# Redesigning a minibinder against an HTH arsR-type domain-containing protein

The target was an HTH arsR-type domain-containing protein from Actinomycetota.

Target sequence: MVKSRRSTSTEVLARCCTPGGDAPLSAHEALAMAGDLKVLADPVRLRLLSLIAASEASEACACDLVPSLGRSQPTVSHHLSVLTAAGFVTREQRGRWAWYRVVPERMAALGHAVAAFSDARG

Starting binder: PEWLRETERHFREMVRRGRASPLRLYFMVQSVARAHGVSRAEAARAQLELLRLRERLRRERARQ

Predicted complex (target, then binder):
């Protein structure tokens, strides 16, 4: 029991998600979910997602994305890093340029959570 | 992975009690995955697997 001070799966599950728990969102939970949604609430990031998703094999080189948006390289790079950190795209360095691929499961998972607000059945 | 098995076990009980909304699943998986250093993408894949499990279990109970 050397490192039992840290949350384990059991402790996290007991605190957040008891079998009988369907309480309204806490302020902390709302903040976390809002953070995920704020990543998508940006026109440049939505355009990036659309461009990458429309590309061959749903992946695109940063070298193609920058000119397609008509924005500076630092601006596009910043937005790509935000999407990567949030898990909406993955990044792979291929020589001089990074390549980005959409993670459709991440978008679908968030979409299901959002849709749950309209689901009266628990 | 062990974190996913523990999460699935807990989630099965929530489904049995009619308390397993997709919203609760979202927070459950993200919280446990974060505690174990699991990437957001990996957590999302697990969440979708558990959503499919939820639907299967609900259909089975509805047929009883």
């Amino acid at each position: 029991m050397v490192k039992s001070r840290r949350s384990t799966s059991t402790e996290v599950l007991a605190r957040c998600c008891t079998p009988g728990g369907d309480a309204p969102l806490s302020a902390h939970e709302a903040l976390a979910m809002a953070g995920d949604l704020k990543v998508l609430a940006d026109p440049v990031r939505l355009r990036l997602l659309s461009l990458i998703a429309a590309s061959e094999a749903s992946e695109a080189c940063a070298c193609d994305l920058v000119p397609s948006l008509g924005r500076s390289q630092p601006t596009v790079s910043h937005h790509l890093s935000v999407l990567t950190a949030a898990g909406f795209v993955t990044r792979e360095q291929r020589g001089r340029w990074a390549w980005y691929r959409v993670v459709p499961e991440r978008m679908a998972a968030l979409g299901h959570a959002v849709a749950a607000f309209s689901d009266a059945r628990g | 992975p062990e974190w996913l098995r523990e999460t699935e076990r807990h989630f099965r009980e929530m489904v049995r009690r009619g308390r397993a909304s997709p919203l609760r699943l979202y927070f459950m998986v993200q919280s446990v995955a974060r505690a174990h250093g699991v990437s957001r993408a990996e957590a999302a894949r697990a969440q979708l697997e558990l959503l499919r499990l939820r639907e299967r279990l609900r259909r089975e109970r509805a047929r009883q």

Nothing here was measured in a lab: every structure and outcome was a computational prediction.

## Candidate 1: E13D+M28E

For the E13D+M28E variant, predicted affinity declined. In the binder's second helix, Met28 had rested against the target's Leu13, Cys16 and Cys17, while Glu13, in its first helix, had no lasting contact. The variant could not be placed confidently, perhaps because it put a charge on that nonpolar patch. The starting design remained the parent sequence, the one that new candidates were built on.

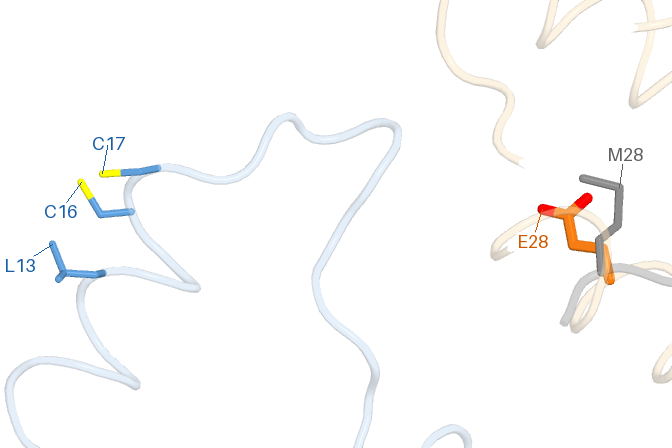
M28E beside target Leu13, Cys16 and Cys17, with the old side chain gray, the new one orange and target residues blue. Dashes in these pictures mark polar contacts in a single prediction; the text goes by what most predictions agree on, which may be fewer bonds.

## Candidate 2: R24N+L51W+R54S

There was reason to expect that R24N+L51W+R54S made binding neither stronger nor weaker. Binder Arg24, in helix 2, had formed a salt bridge with target Glu29 and a hydrogen bond to the target's Ala23 backbone. In binder helix 3, Leu51 had leaned on target His112, and Arg54 had grazed the target's tail. The new pose was too uncertain to explain the tie, and the parent sequence stayed.

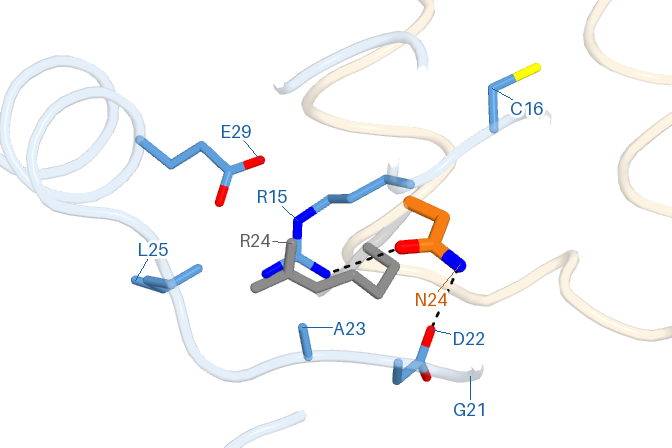
R24N with target Arg15, Cys16, Gly21, Asp22, Ala23, Leu25 and Glu29.

## Candidate 3: L23M+A35E+R40H

The prediction was that L23M+A35E+R40H weakened binding, so it was dropped. Binder Leu23, in helix 2, had nestled among target Leu25, Met33, Ala113 and Phe117. Binder Ala35 had only brushed the target, while Arg40, in helix 3, had paired with target Asp36. No reliable pose emerged, and the loss could not be assigned to one change.

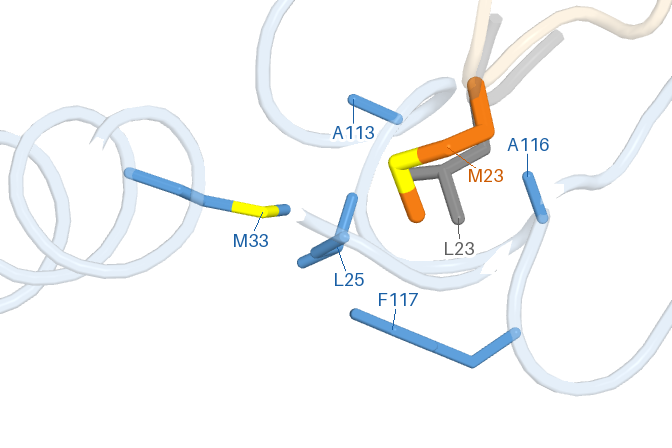
L23M with target Leu25, Met33, Ala113, Ala116 and Phe117.

## Candidate 4: Y26L

With Y26L, the binder was expected to bind less tightly. Its Tyr26, in helix 2, had lain against target Met33, Leu110 and Ala113 while hydrogen-bonding to target Asp36. The variant had no dependable pose and was discarded. Leucine lacks both the broad ring and the hydroxyl, so being nonpolar was apparently not enough here.

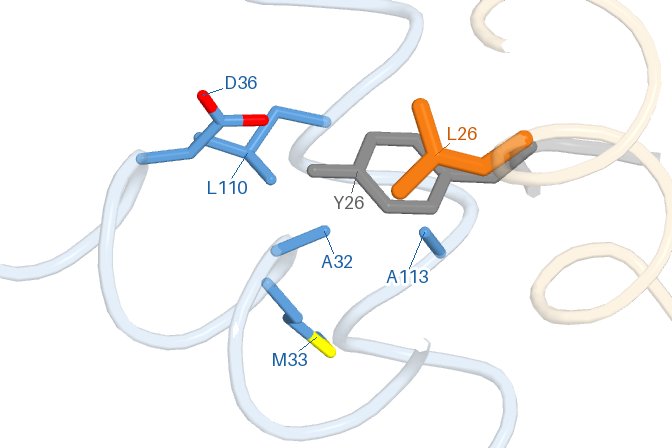
Y26L with target Ala32, Met33, Asp36, Leu110 and Ala113.

## Candidate 5: H10I+V32F+A44R

H10I+V32F+A44R was a predicted setback and was not kept. Binder His10 had touched target Leu13 and Cys17, binder Val32 had met target Ser9, Val12 and Leu13, and binder Ala44 had sat against target Arg106. Phenylalanine may have crowded its site, or the new arginine may have repelled the target's, but the pose was too doubtful to tell.

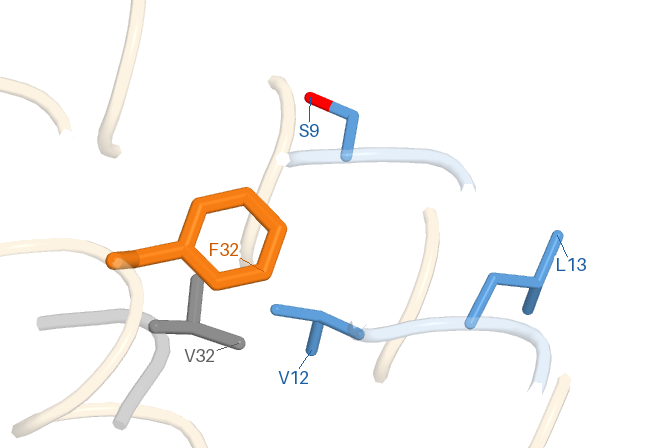
V32F with target Ser9, Val12 and Leu13.

## Candidate 6: F27P+R58K

For F27P+R58K, computed affinity held steady. Binder Phe27, in helix 2, had covered target Leu25, Glu29 and Met33, whereas proline reached only Glu29. Binder Arg58 had stood near the like-charged target Arg121, which lysine merely skimmed. Elsewhere, binder Leu23 lost some packing while binder Thr7 and Ser21 gained some. Proline usually strains a helix, so gains may have offset losses. The parent sequence was retained.

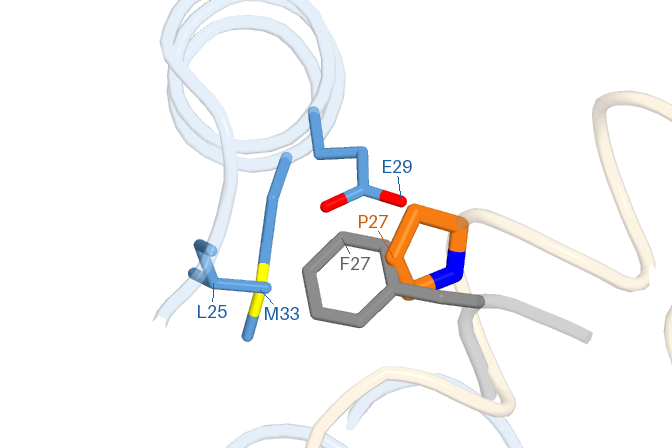
F27P with target Leu25, Glu29 and Met33.

## Candidate 7: E6K+R45H

There was reason to expect weaker binding from E6K+R45H. Binder Glu6, in helix 1, had hydrogen-bonded to target Ser9, and binder Arg45, in helix 3, had lain against target Glu105. Reversing the first charge or largely removing the second could have spoiled those pairings. The candidate had no trustworthy pose and was set aside.

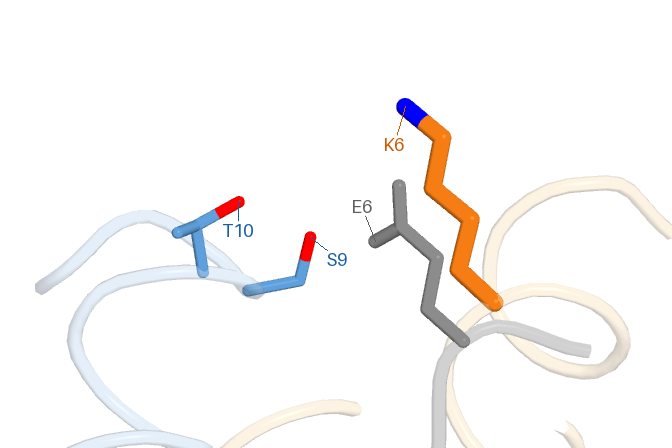
E6K with target Ser9 and Thr10.

## Candidate 8: Q30R+R40P

The prediction was that Q30R+R40P strengthened binding. Binder Gln30, in helix 2, had lacked a steady partner. Arginine there reached target Ala32, hydrogen-bonded to its backbone and formed a salt bridge with target Asp36.

Binder Arg40 had also paired with that aspartate, but from beside the positively charged target Arg106. Proline instead fitted against target Ala86 and Arg106. Together, the changes seemed to preserve a salt bridge while relieving a repulsion. This became the parent sequence.

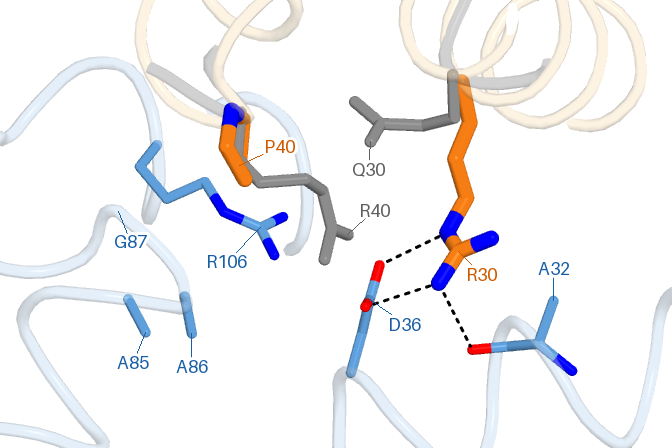
Q30R+R40P with target Ala32, Asp36, Ala85, Ala86, Gly87 and Arg106.

## Candidate 9: A41I

With A41I, the binder was expected to bind more tightly. Its Ala41, early in helix 3, had hardly reached target Gly87 and Val103, and isoleucine settled against both. The larger nonpolar side chain probably filled space that alanine had left empty. A41I joined the parent sequence.

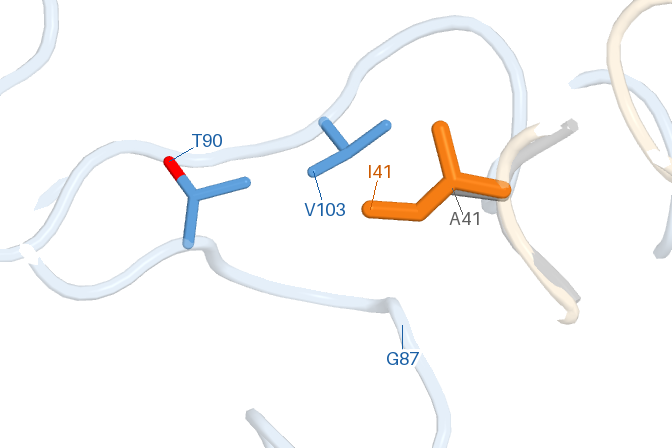
A41I with target Gly87, Thr90 and Val103.

## Candidate 10: R30Q+S31G+P40L

R30Q+S31G+P40L was a large predicted setback and was rejected. Restoring glutamine at binder position 30 removed the bonds to target Ala32 and Asp36. Binder Leu40 kept proline's contact with target Ala86 but not Arg106, and binder Gly31 lost serine's faint touch on target Cys16. Neither position 30 nor 40 now offered the aspartate a positive charge, a plausible cause, though glycine may also have loosened the helix.

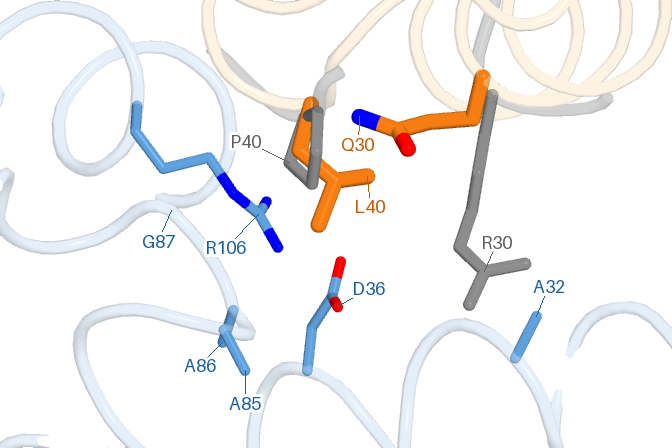
R30Q+P40L with target Ala32, Asp36, Ala85, Ala86, Gly87 and Arg106.

## Candidate 11: F27L+R34E+L51E

For F27L+R34E+L51E, modelled affinity improved. Binder Glu51 lay against target His112 as leucine had, and added a hydrogen bond to it. Binder Leu27 retained target Glu29 but gave up phenylalanine's reach to target Leu25 and Met33. Binder position 34 had no regular partner before or after, while Arg19, in a binder loop, gained a backbone hydrogen bond to target Gly20. A polar partner for the histidine may have helped, but no change was tested alone. All three entered the parent sequence.

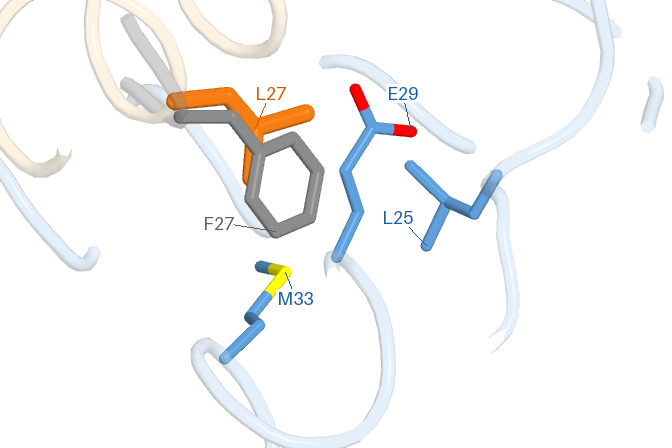
F27L with target Leu25, Glu29 and Met33.

## Candidate 12: R24P+E51L

There was reason to expect that R24P+E51L made binding much weaker. Binder Arg24 had bonded to the backbone of target Gly21 and Ala23 and paired with target Glu29, and proline did none of this. Binder Leu51 still touched target His112, without the hydrogen bond. Losing polar links at both sites probably contributed, although candidate 2 had replaced Arg24 in an earlier design without a net cost. Neither change was kept.

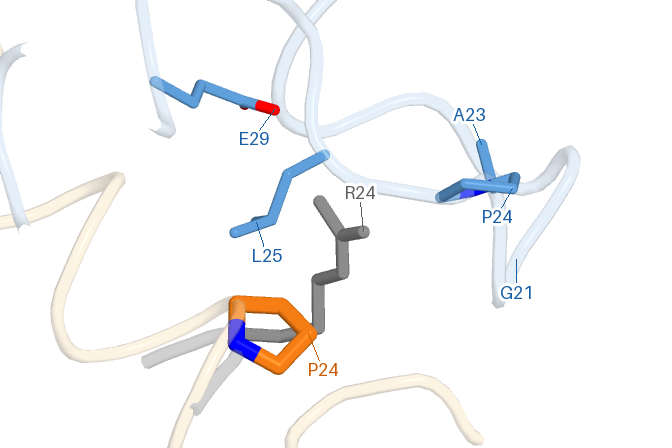
R24P with target Gly21, Ala23, Pro24, Leu25 and Glu29.

## Candidate 13: E49A

The prediction was that E49A left binding unchanged. Neither glutamate nor alanine at this spot in binder helix 3 held on to the target, which fitted the neutral result. Some contacts elsewhere faded, including the hydrogen bond from binder Arg19 to target Gly20, without an evident penalty. The parent sequence kept Glu49.

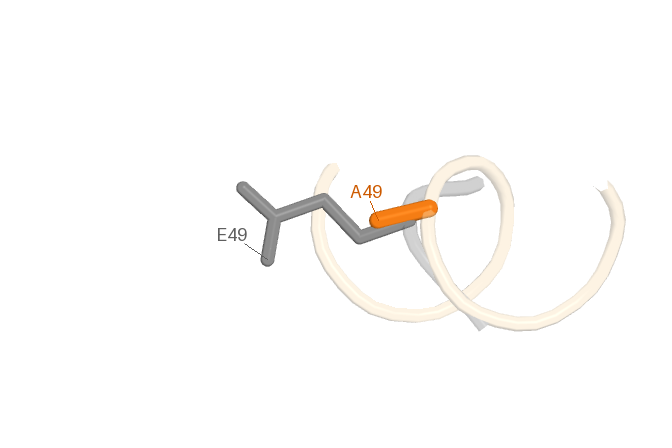
E49A, with no target residue near enough to draw.

## Candidate 14: E60A

With E60A, the binder was expected to bind about as tightly. Its position 60, late in helix 3, made no persistent contact with either side chain. Other contacts reshuffled: binder Arg45 gained a salt bridge to target Glu105, for example, while binder Met28 lost touch with target Cys17. The change was not carried forward.

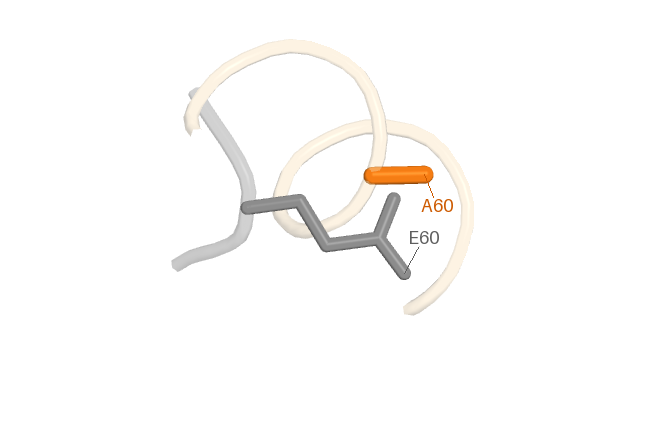
E60A, with no target residue within drawing range.

## Candidate 15: R30E

R30E was predicted to be a major setback. Binder Arg30 had engaged target Ala32 and Asp36, and with glutamate the binder had no convincing pose. A negative charge facing the aspartate presumably turned attraction into repulsion. Because this change came alone, it showed that position 30 mattered in its own right. The parent sequence kept its arginine.

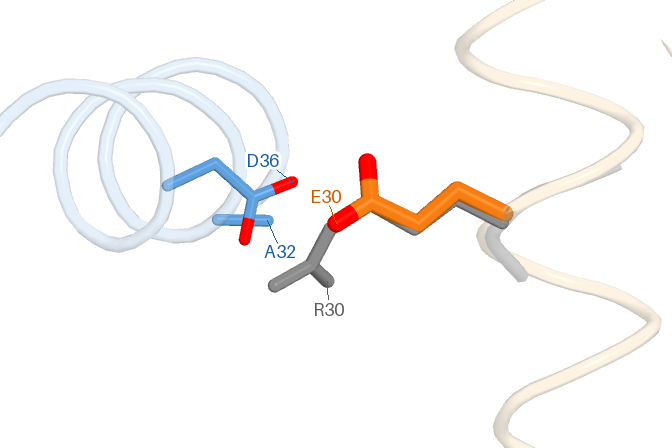
R30E laid onto the parent sequence's pose, with target Ala32 and Asp36.

## Candidate 16: L23M+E51K

For L23M+E51K, predicted affinity fell. Binder Met23 kept leucine's contacts with target Leu25, Met33 and Phe117 and added target Ala113 and Ala116. Binder Lys51 stayed against target His112 but lost the hydrogen bond. That loss may have outweighed the extra packing, or methionine may have fitted less well, since it also appeared in candidate 3. The pair was dropped.

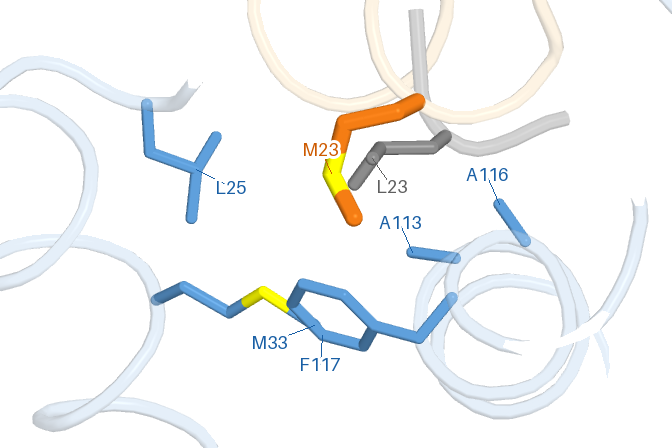
L23M with target Leu25, Met33, Ala113, Ala116 and Phe117.

## Candidate 17: V32A+P40I

There was reason to expect that V32A+P40I weakened binding. Binder Val32 had touched target Leu13, which the shorter alanine no longer reached. Binder Ile40 kept proline's contact with target Arg106 but not Ala86. The pose shifted, and binder His10 also lost target Leu13, suggesting that one or both replaced residues had helped seat the binder. The parent sequence stood.

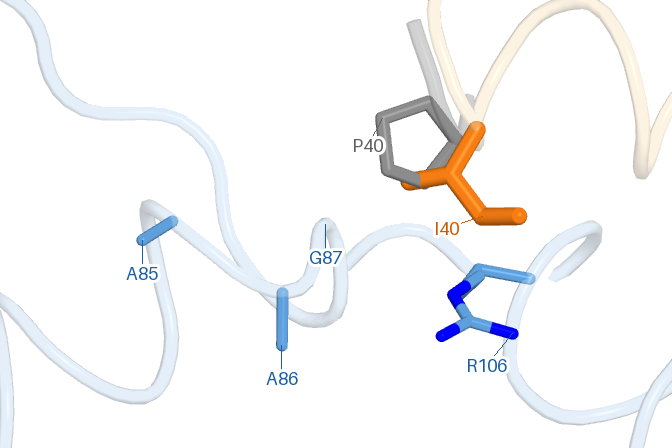
P40I with target Ala85, Ala86, Gly87 and Arg106.

## Candidate 18: R19L+L23F+I41M

The prediction was that R19L+L23F+I41M greatly weakened binding, and it was discarded. Binder Arg19 had held the target loop at Gly20 and Gly21, binder Leu23 had sat among target Leu25, Met33 and Phe117, and binder Ile41 had covered target Gly87 and Val103. Losing the loop contact or reshaping either nonpolar side chain could have hurt, but no credible pose was available to distinguish these explanations.

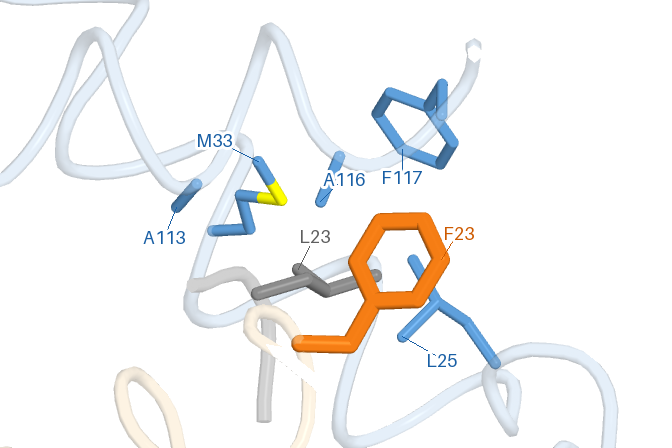
L23F with target Leu25, Met33, Ala113, Ala116 and Phe117.

## The final design

Candidate 11 was the best overall, carrying F27L+Q30R+R34E+R40P+A41I+L51E relative to the start. It was predicted to bind far better than the starting design, and its interface was modelled with confidence.

Final sequence: PEWLRETERHFREMVRRGRASPLRLYLMVRSVAEAHGVSPIEAARAQLELERLRERLRRERARQ

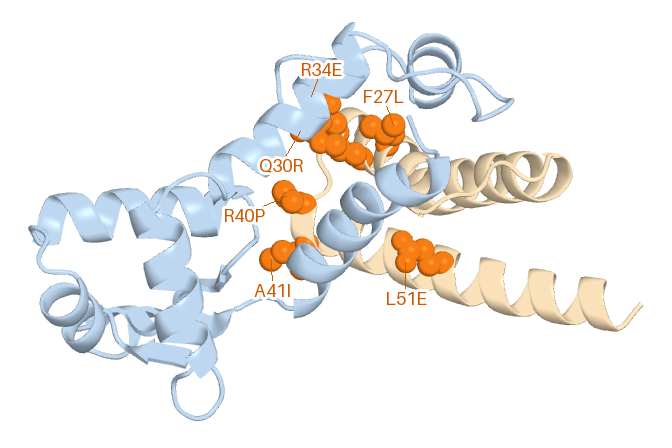
The final complex, with the target pale blue, the binder pale orange and side chains that differ from the start as orange spheres.

## What this target wanted from a binder

The clearest lessons came from single changes. The predictions favored binder Tyr26, with its ring on a nonpolar patch and a hydrogen bond to target Asp36, and a long positive side chain, Arg30, beside that same aspartate. At binder position 41, they preferred isoleucine to alanine for reaching target Gly87 and Val103.

Grouped changes gave softer evidence. Favored designs had nonpolar binder Leu23 against target Leu25, Met33 and Phe117, binder Met28 and Val32 against target Leu13, and compact, uncharged binder Pro40 beside target Ala86 and Arg106. Polar links ran from binder Arg24 to target Glu29 and the nearby loop backbone, and from binder Glu51 to target His112. Binder positions 49 and 60 tolerated alanine, and position 27 did not need an aromatic ring.

The predictions argued against a negative charge at binder position 30 and leucine at 26. More tentatively, they disfavored a charge at 28, methionine or phenylalanine at 23, proline at 24, and a much larger or smaller side chain at 32.